# Mutations in a nanobody directed at a LytTR family regulator

The target was a LytTR family transcriptional regulator from Bombilactobacillus apium, possibly a single domain of it: MAMTQFLFFETDNRQVQAHTQHEIYQTRLHLYELEQLLPRSFMCISKSTILNLNAIYGIEYTVSSTRITFQETAKQVYVSRKYYQQLRQYLTGGSSL

The starting binder was this nanobody, numbered sequentially along its chain: QVQLQESGGGLVQAGGSLRLSCAASGSIRVILNSGWYRQAPGKQRELLASIDNEGVAEYADSVKDRFTISRDNAKNTVYLQINSLKPEDTAVYYCNSGILDRSGWIKSYWGQGTQVTVSS

The predicted pose of the binder on its target:
Amino acid sequence: MAMTQFLFFETDNRQVQAHTQHEIYQTRLHLYELEQLLPRSFMCISKSTILNLNAIYGIEYTVSSTRITFQETAKQVYVSRKYYQQLRQYLTGGSSL
Amino acid sequence: QVQLQESGGGLVQAGGSLRLSCAASGSIRVILNSGWYRQAPGKQRELLASIDNEGVAEYADSVKDRFTISRDNAKNTVYLQINSLKPEDTAVYYCNSGILDRSGWIKSYWGQGTQVTVSS
């Protein structure tokens, strides 16, 4: 069954793009509108990015940010410092991510 | 082109029930979160229930014991069962869905609405 799994949504040149492992889809919806249309597993991780928490494959920590990687793709996104506490609360409340 | 169409409204006595349907048609790849709203004359449109593409539903407190949202992905249809109806439930009921079309665009769509009138 070919089910589309979005990894993240990211703003690019004033337009939001939806990313899967291999494809990119377009929308004119703003990130806040997309939050209303996406499952609760999707969380803003910066002013420009909504992350699918269920798609996280790896997490790499740096001094100023956190890098998120996904399975079977080189795509990656960064969690801004302002949003890191929100993500950390989710991660520490769940298992050993 | 994607379209949403509500149906199932009508005139019903207080205490009665209706089942509203929202059928999506057109070039659809994925239906995302869907919601049912209502708007009475002179009032703001209010969210009643939503359901995501995994089937997880949420309800407004005012209706959670009387209304049930569900979806049938094979028919691209979202339903709202509305029970124990009161005259206060009289309104136009609208559905809203986020949809990824086959052209690769995600957009939000609204139906034209279906009238529900509850007599005392």

All structures and effects reported here were computed, and none was confirmed by experiment.

## W105->D

In the starting nanobody, which served as the first baseline, W105 of CDR3 packed against target Q15, Q26, T27 and R28. As far as predicted binding went, W105->D was severely detrimental. No reliable complex emerged, probably because a short, charged aspartate could not cover the surface occupied by the broad indole ring. The baseline was retained.

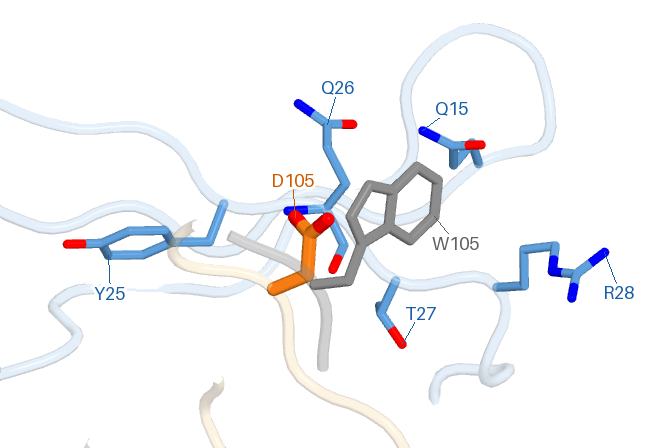
W105->D laid onto the baseline pose near target Q15, Q26, T27 and R28, with the old side chain gray, the new one orange and target residues blue. Each close-up shows one of several predicted models, with close polar atoms joined by dashes; the discussion ignores those that don't recur across predictions.

## G104->Q

Binder G104, also in CDR3, shared a main-chain hydrogen bond with Q26 on a target strand. The predicted verdict on G104->Q was strongly destabilizing for binding. The design could not be placed with confidence and was dropped. Glycine may have allowed a backbone shape or close approach that glutamine did not.

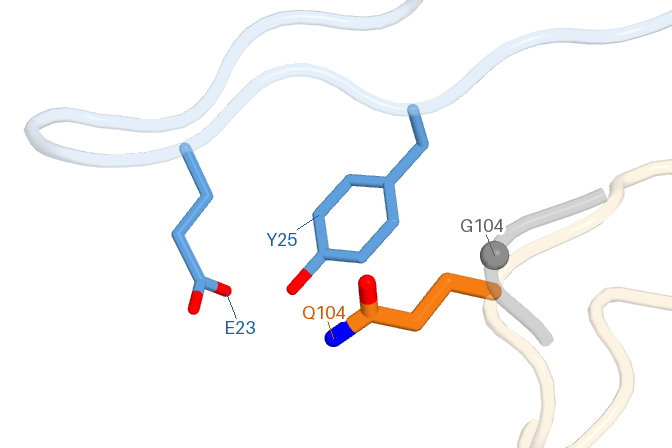
G104->Q beside target E23 and Y25.

## R29->Y

R29 in the binder's CDR1 only grazed target T4 and Y25. Bearing R29->Y, the binder was predicted to bind much less strongly, and arginine was kept. No dependable pose was obtained, a loss that such faint original contacts did not explain.

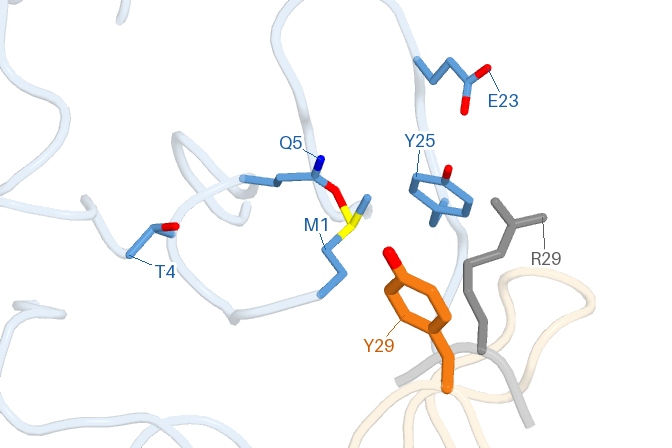
R29->Y near target T4, E23 and Y25.

## R29->P and I106->M

This design paired a mutation at the lightly engaged R29 with one at I106 of CDR3. The isoleucine packed against target F6, F9 and T27, while its backbone hydrogen-bonded to Q26 and T27. For modelled binding, R29->P with I106->M was highly detrimental. The complex became uncertain, and neither mutation was kept. Proline might have distorted CDR1, or flexible methionine might have fitted less snugly than isoleucine.

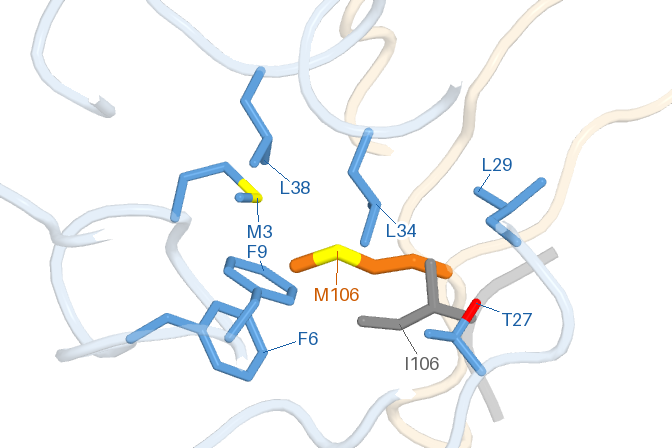
I106->M among target F6, F9, T27 and L29.

## I106->T

Here binder I106, with its contacts to target F6, F9, Q26 and T27, was mutated alone. I106->T was judged greatly destabilizing for predicted binding. It yielded no convincing pose and was discarded. Threonine retains isoleucine's branching but is smaller and polar, which suggested that the target's phenylalanines needed a fuller hydrocarbon partner.

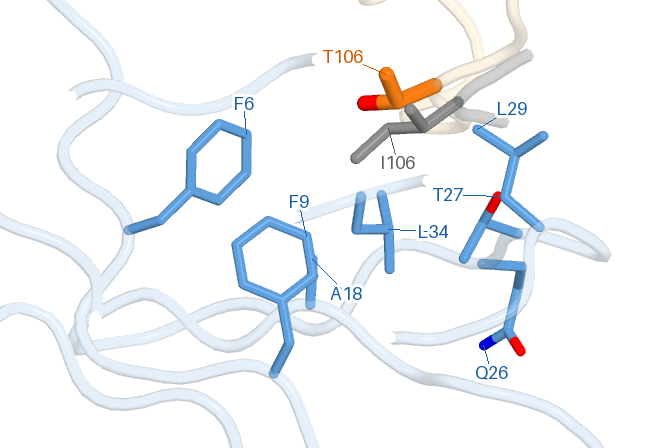
I106->T superimposed on the baseline pose, with target F6, F9, Q26 and T27.

## E58->D and W105->Y

Binder E58 of CDR2 lay against target R40 and formed a salt bridge with it, while W105 covered Q15 and Q26 to R28. With E58->D and W105->Y, the binder was expected to hold the target far less strongly. Its placement was unresolved, and the baseline stood. Both mutations preserved chemical character while reducing size, so lost reach at either position was a plausible cause.

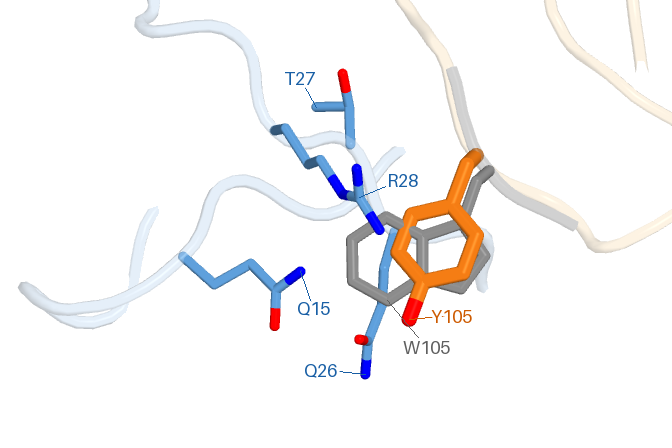
W105->Y against target Q15, Q26, T27 and R28.

## N33->G and W105->R

N33 of CDR1 met a target helix, hydrogen-bonding to the backbones of Q36 and L37 and packing on L37. It was mutated together with W105, the binder residue lying across Q26 to R28. In terms of predicted binding, N33->G with W105->R was very harmful. The pair gave no credible complex and was set aside. Glycine removed a contacting side chain, and arginine may have been repelled by target R28, but their effects could not be separated.

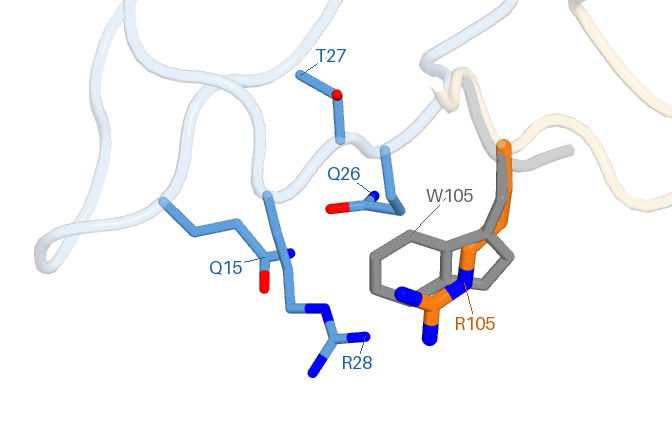
W105->R placed on the baseline pose beside target Q15, Q26, T27 and R28.

## L32->Y and D52->Y

Binder L32 of CDR1 brushed target F6 and L37, and D52 of CDR2 rested on target P39. The computed verdict on L32->Y with D52->Y was severely destabilizing for binding. No pose could be trusted, and both mutations were rejected. A tyrosine hydroxyl may have been hard to accommodate among these nonpolar residues, although neither position could be singled out.

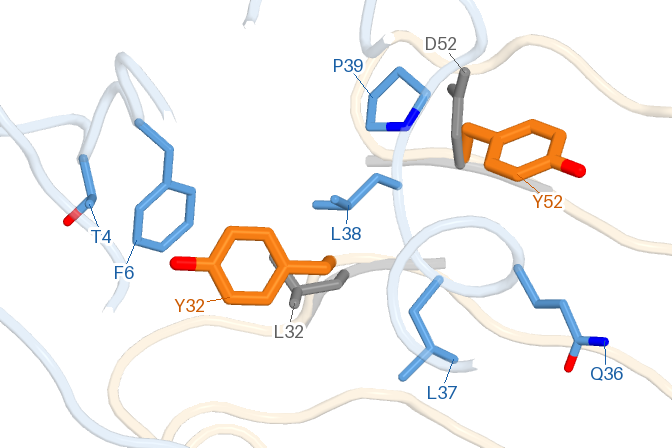
L32->Y and D52->Y overlaid on the baseline pose near target F6, L37, L38 and P39.

## R29->I and G98->I

Binder R29 had only glancing contact with target T4 and Y25, as did G98 of CDR3 with target L37. Carrying R29->I and G98->I, the binder was predicted to bind far more weakly. It lacked a well-defined pose and was not pursued. Losing arginine might have sufficed, given the result of R29->Y, but isoleucine could also have crowded the space left by glycine.

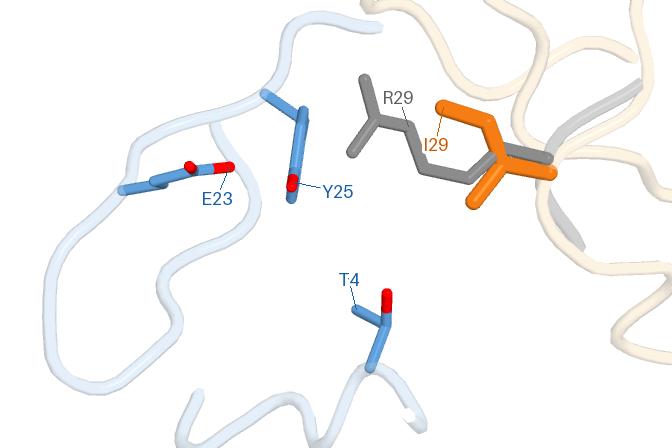
R29->I set on the baseline pose next to target T4, E23 and Y25.

## D52->F

Binder D52 presented a charged side chain to the nonpolar ring of target P39. As far as predicted binding went, D52->F was beneficial, and this design became the baseline. F52 packed on target L37 and L38 as well as P39, so the gain probably came from covering a hydrophobic stretch with an aromatic ring. Elsewhere, binder L32 gained contact with target M3, while N33 lost its main-chain hydrogen bond to L37 and I106 its packing on F9.

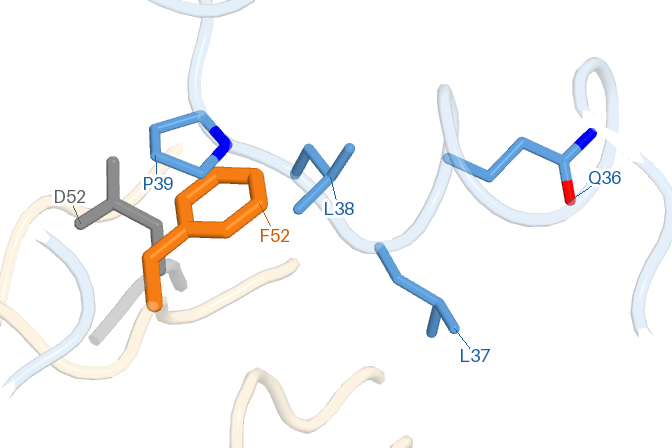
D52->F alongside target L37, L38 and P39.

## N33->L and E54->D

In the F52 baseline, binder N33 packed on target L37, and E54 of CDR2 on target M3. Together, N33->L and E54->D were assessed as strongly destabilizing for predicted binding. The complex was no longer well defined, and the baseline was unchanged. Leucine might seem a natural partner for L37, but its shape, or the shorter reach of aspartate, may have spoiled the fit.

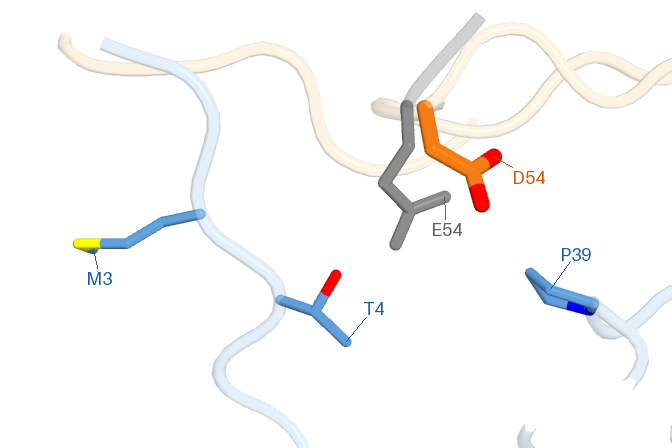
E54->D near target M3, T4 and P39.

## L32->F

Binder L32 now packed against target M3 and F6. Bearing L32->F, the binder was expected to bind much less strongly, so leucine stayed. No reliable pose was found. The ring may have fitted poorly among the neighbouring residues of this baseline, although the contacts offered no clear explanation.

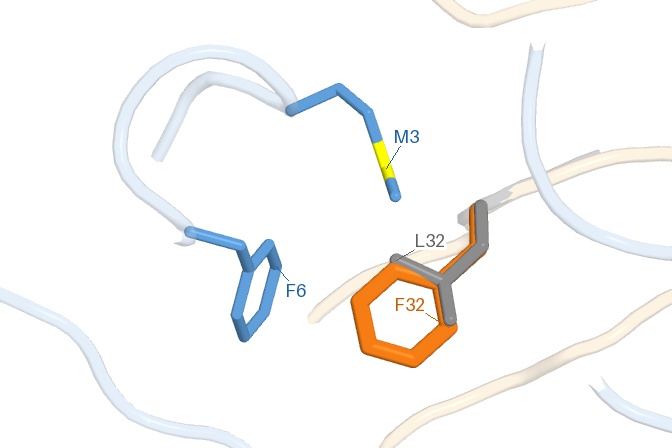
L32->F laid over the baseline pose by target M3 and F6.

## G98->S and I106->F

Binder G98 lay just within reach of target L37, while I106 packed on T27 and hydrogen-bonded through its backbone to Q26 and T27. For computed binding, G98->S with I106->F was markedly detrimental. The binder's position was uncertain, and neither mutation was carried forward. A rigid ring might have disturbed the backbone pairing at 106, or position 98 might have had no room for a side chain.

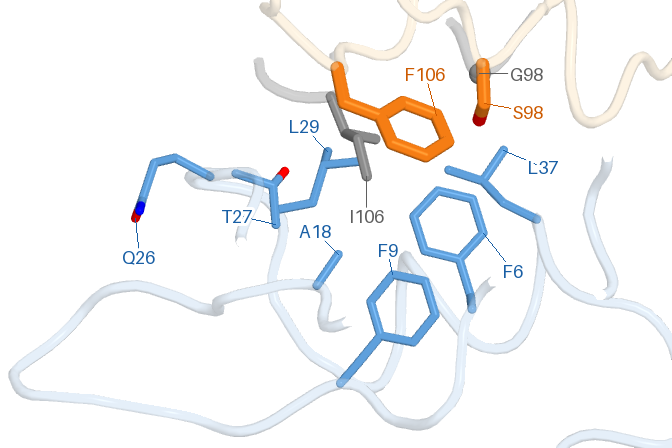
I106->F and G98->S mapped onto the baseline pose near target F6, F9, T27 and L37.

## L32->F and N33->Y

These adjacent CDR1 residues contacted different target positions, L32 lying on M3 and F6, and N33 on L37. The predicted verdict on L32->F with N33->Y was strongly stabilizing for binding, and the design became the baseline. F32 packed on target F6, L37 and L38, and Y33 on L37.

Together with F52, the rings appeared to form an aromatic cluster around the end of the target helix. Because L32->F alone had been harmful on the same baseline, its effect evidently depended on position 33, where tyrosine perhaps helped to seat the loop. N33->Y was not examined alone, so the gain could be assigned only to the pair.

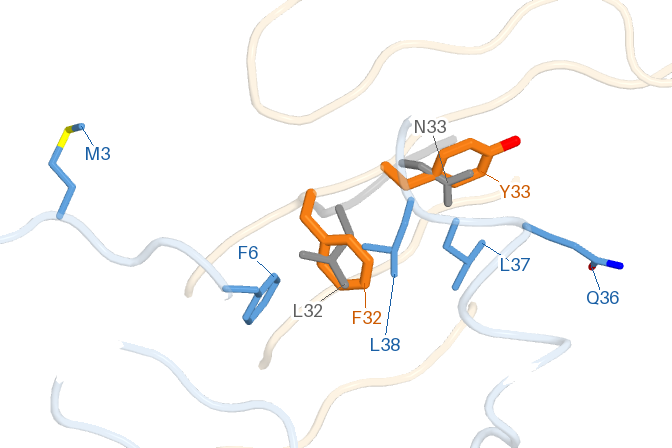
L32->F and N33->Y with target F6, Q36, L37 and L38.

## F52->Y and W105->D

Binder F52 covered target L37, L38 and P39, and W105 still lay across Q15, Q26, T27 and R28. With F52->Y and W105->D, the binder was predicted to bind far less strongly, and the baseline was kept. Y52 preserved the phenylalanine's contacts, whereas D105 merely skimmed Q26. Binder I106 gained packing on target Y25, evidently without compensating. The lost tryptophan was the likelier cause, since W105->D alone had been damaging in the starting nanobody.

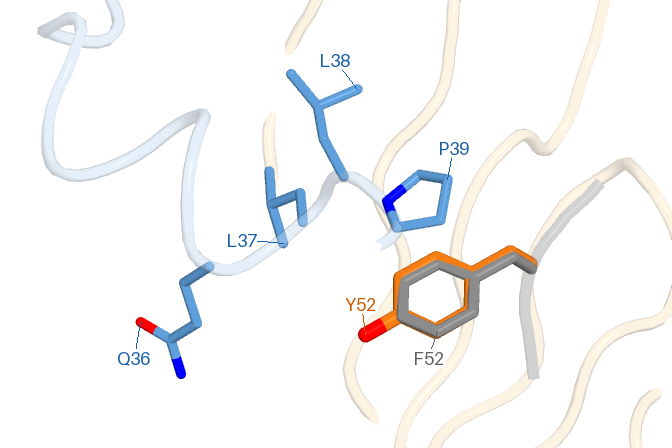
F52->Y facing target L37, L38 and P39.

## Y33->L and S108->L

Binder Y33 packed on target L37, and S108 of CDR3 on target L29. As far as modelled binding went, Y33->L with S108->L was severely detrimental, and neither was adopted. L33 still met L37, and L108 reached both L29 and L37. Binder F52 added contact with target F42, and E58 gained packing on P39 and a hydrogen bond to the backbone of R40.

However, binder F32 lost its packing on target L37 and L38, and R29 lost a hydrogen bond it had made to Y25 in this baseline. Either leucine may have displaced CDR1, a cost that the added contacts apparently did not offset.

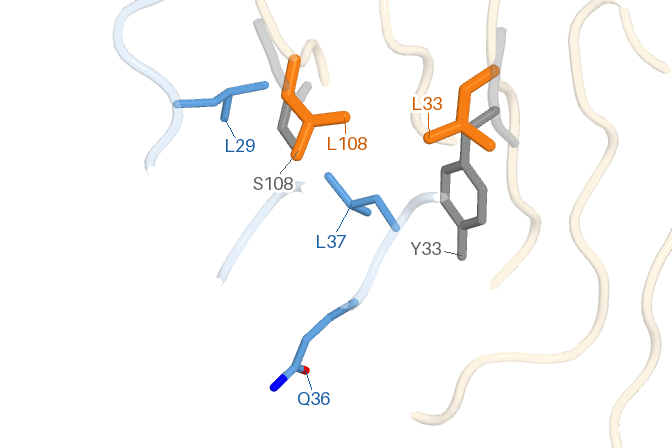
S108->L and Y33->L near target L29, Q36 and L37.

## The resulting design and the target's preferences

The best design combined L32->F, N33->Y and D52->F. It had a confidently modelled interface and was predicted to bind far better than the starting nanobody.

Its sequence was: QVQLQESGGGLVQAGGSLRLSCAASGSIRVIFYSGWYRQAPGKQRELLASIFNEGVAEYADSVKDRFTISRDNAKNTVYLQINSLKPEDTAVYYCNSGILDRSGWIKSYWGQGTQVTVSS

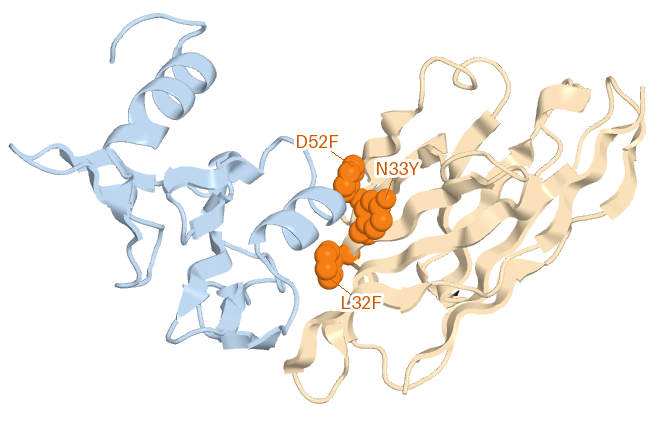
The whole final complex, with the target pale blue, the binder pale orange and the side chains that differ from the start shown as orange spheres.

The predictions favored aromatic side chains over the target's hydrophobic surface at F6, L37, L38 and P39. Phenylalanine at binder position 52 helped by itself, whereas phenylalanine at 32 helped only alongside tyrosine at 33.

Along the target strand from Y25 to T27, the predictions favored the original CDR3. This meant glycine at 104 for main-chain pairing with Q26, a broad tryptophan at 105, and a branched, nonpolar isoleucine at 106, packing on F6 and T27 while its backbone bonded to Q26 and T27. Binder R29 hydrogen-bonded to target Y25, E58 formed a salt bridge with R40, and L100 and S108 packed on Y25 and L29, respectively. Of these, L100 was never mutated, and E58 and S108 were changed only in pairs.

The clearest mutations to avoid, according to the predictions, were aspartate at 105, glutamine at 104, threonine at 106, tyrosine at 29, and phenylalanine at 32 beside the original N33. Every design that replaced G98 or put leucine at 33 also fared poorly, although each carried a second mutation. Added hydrophobic bulk was therefore not enough in itself, and was favored where it covered the surface around target L37 while leaving the CDR3 strand pairing intact.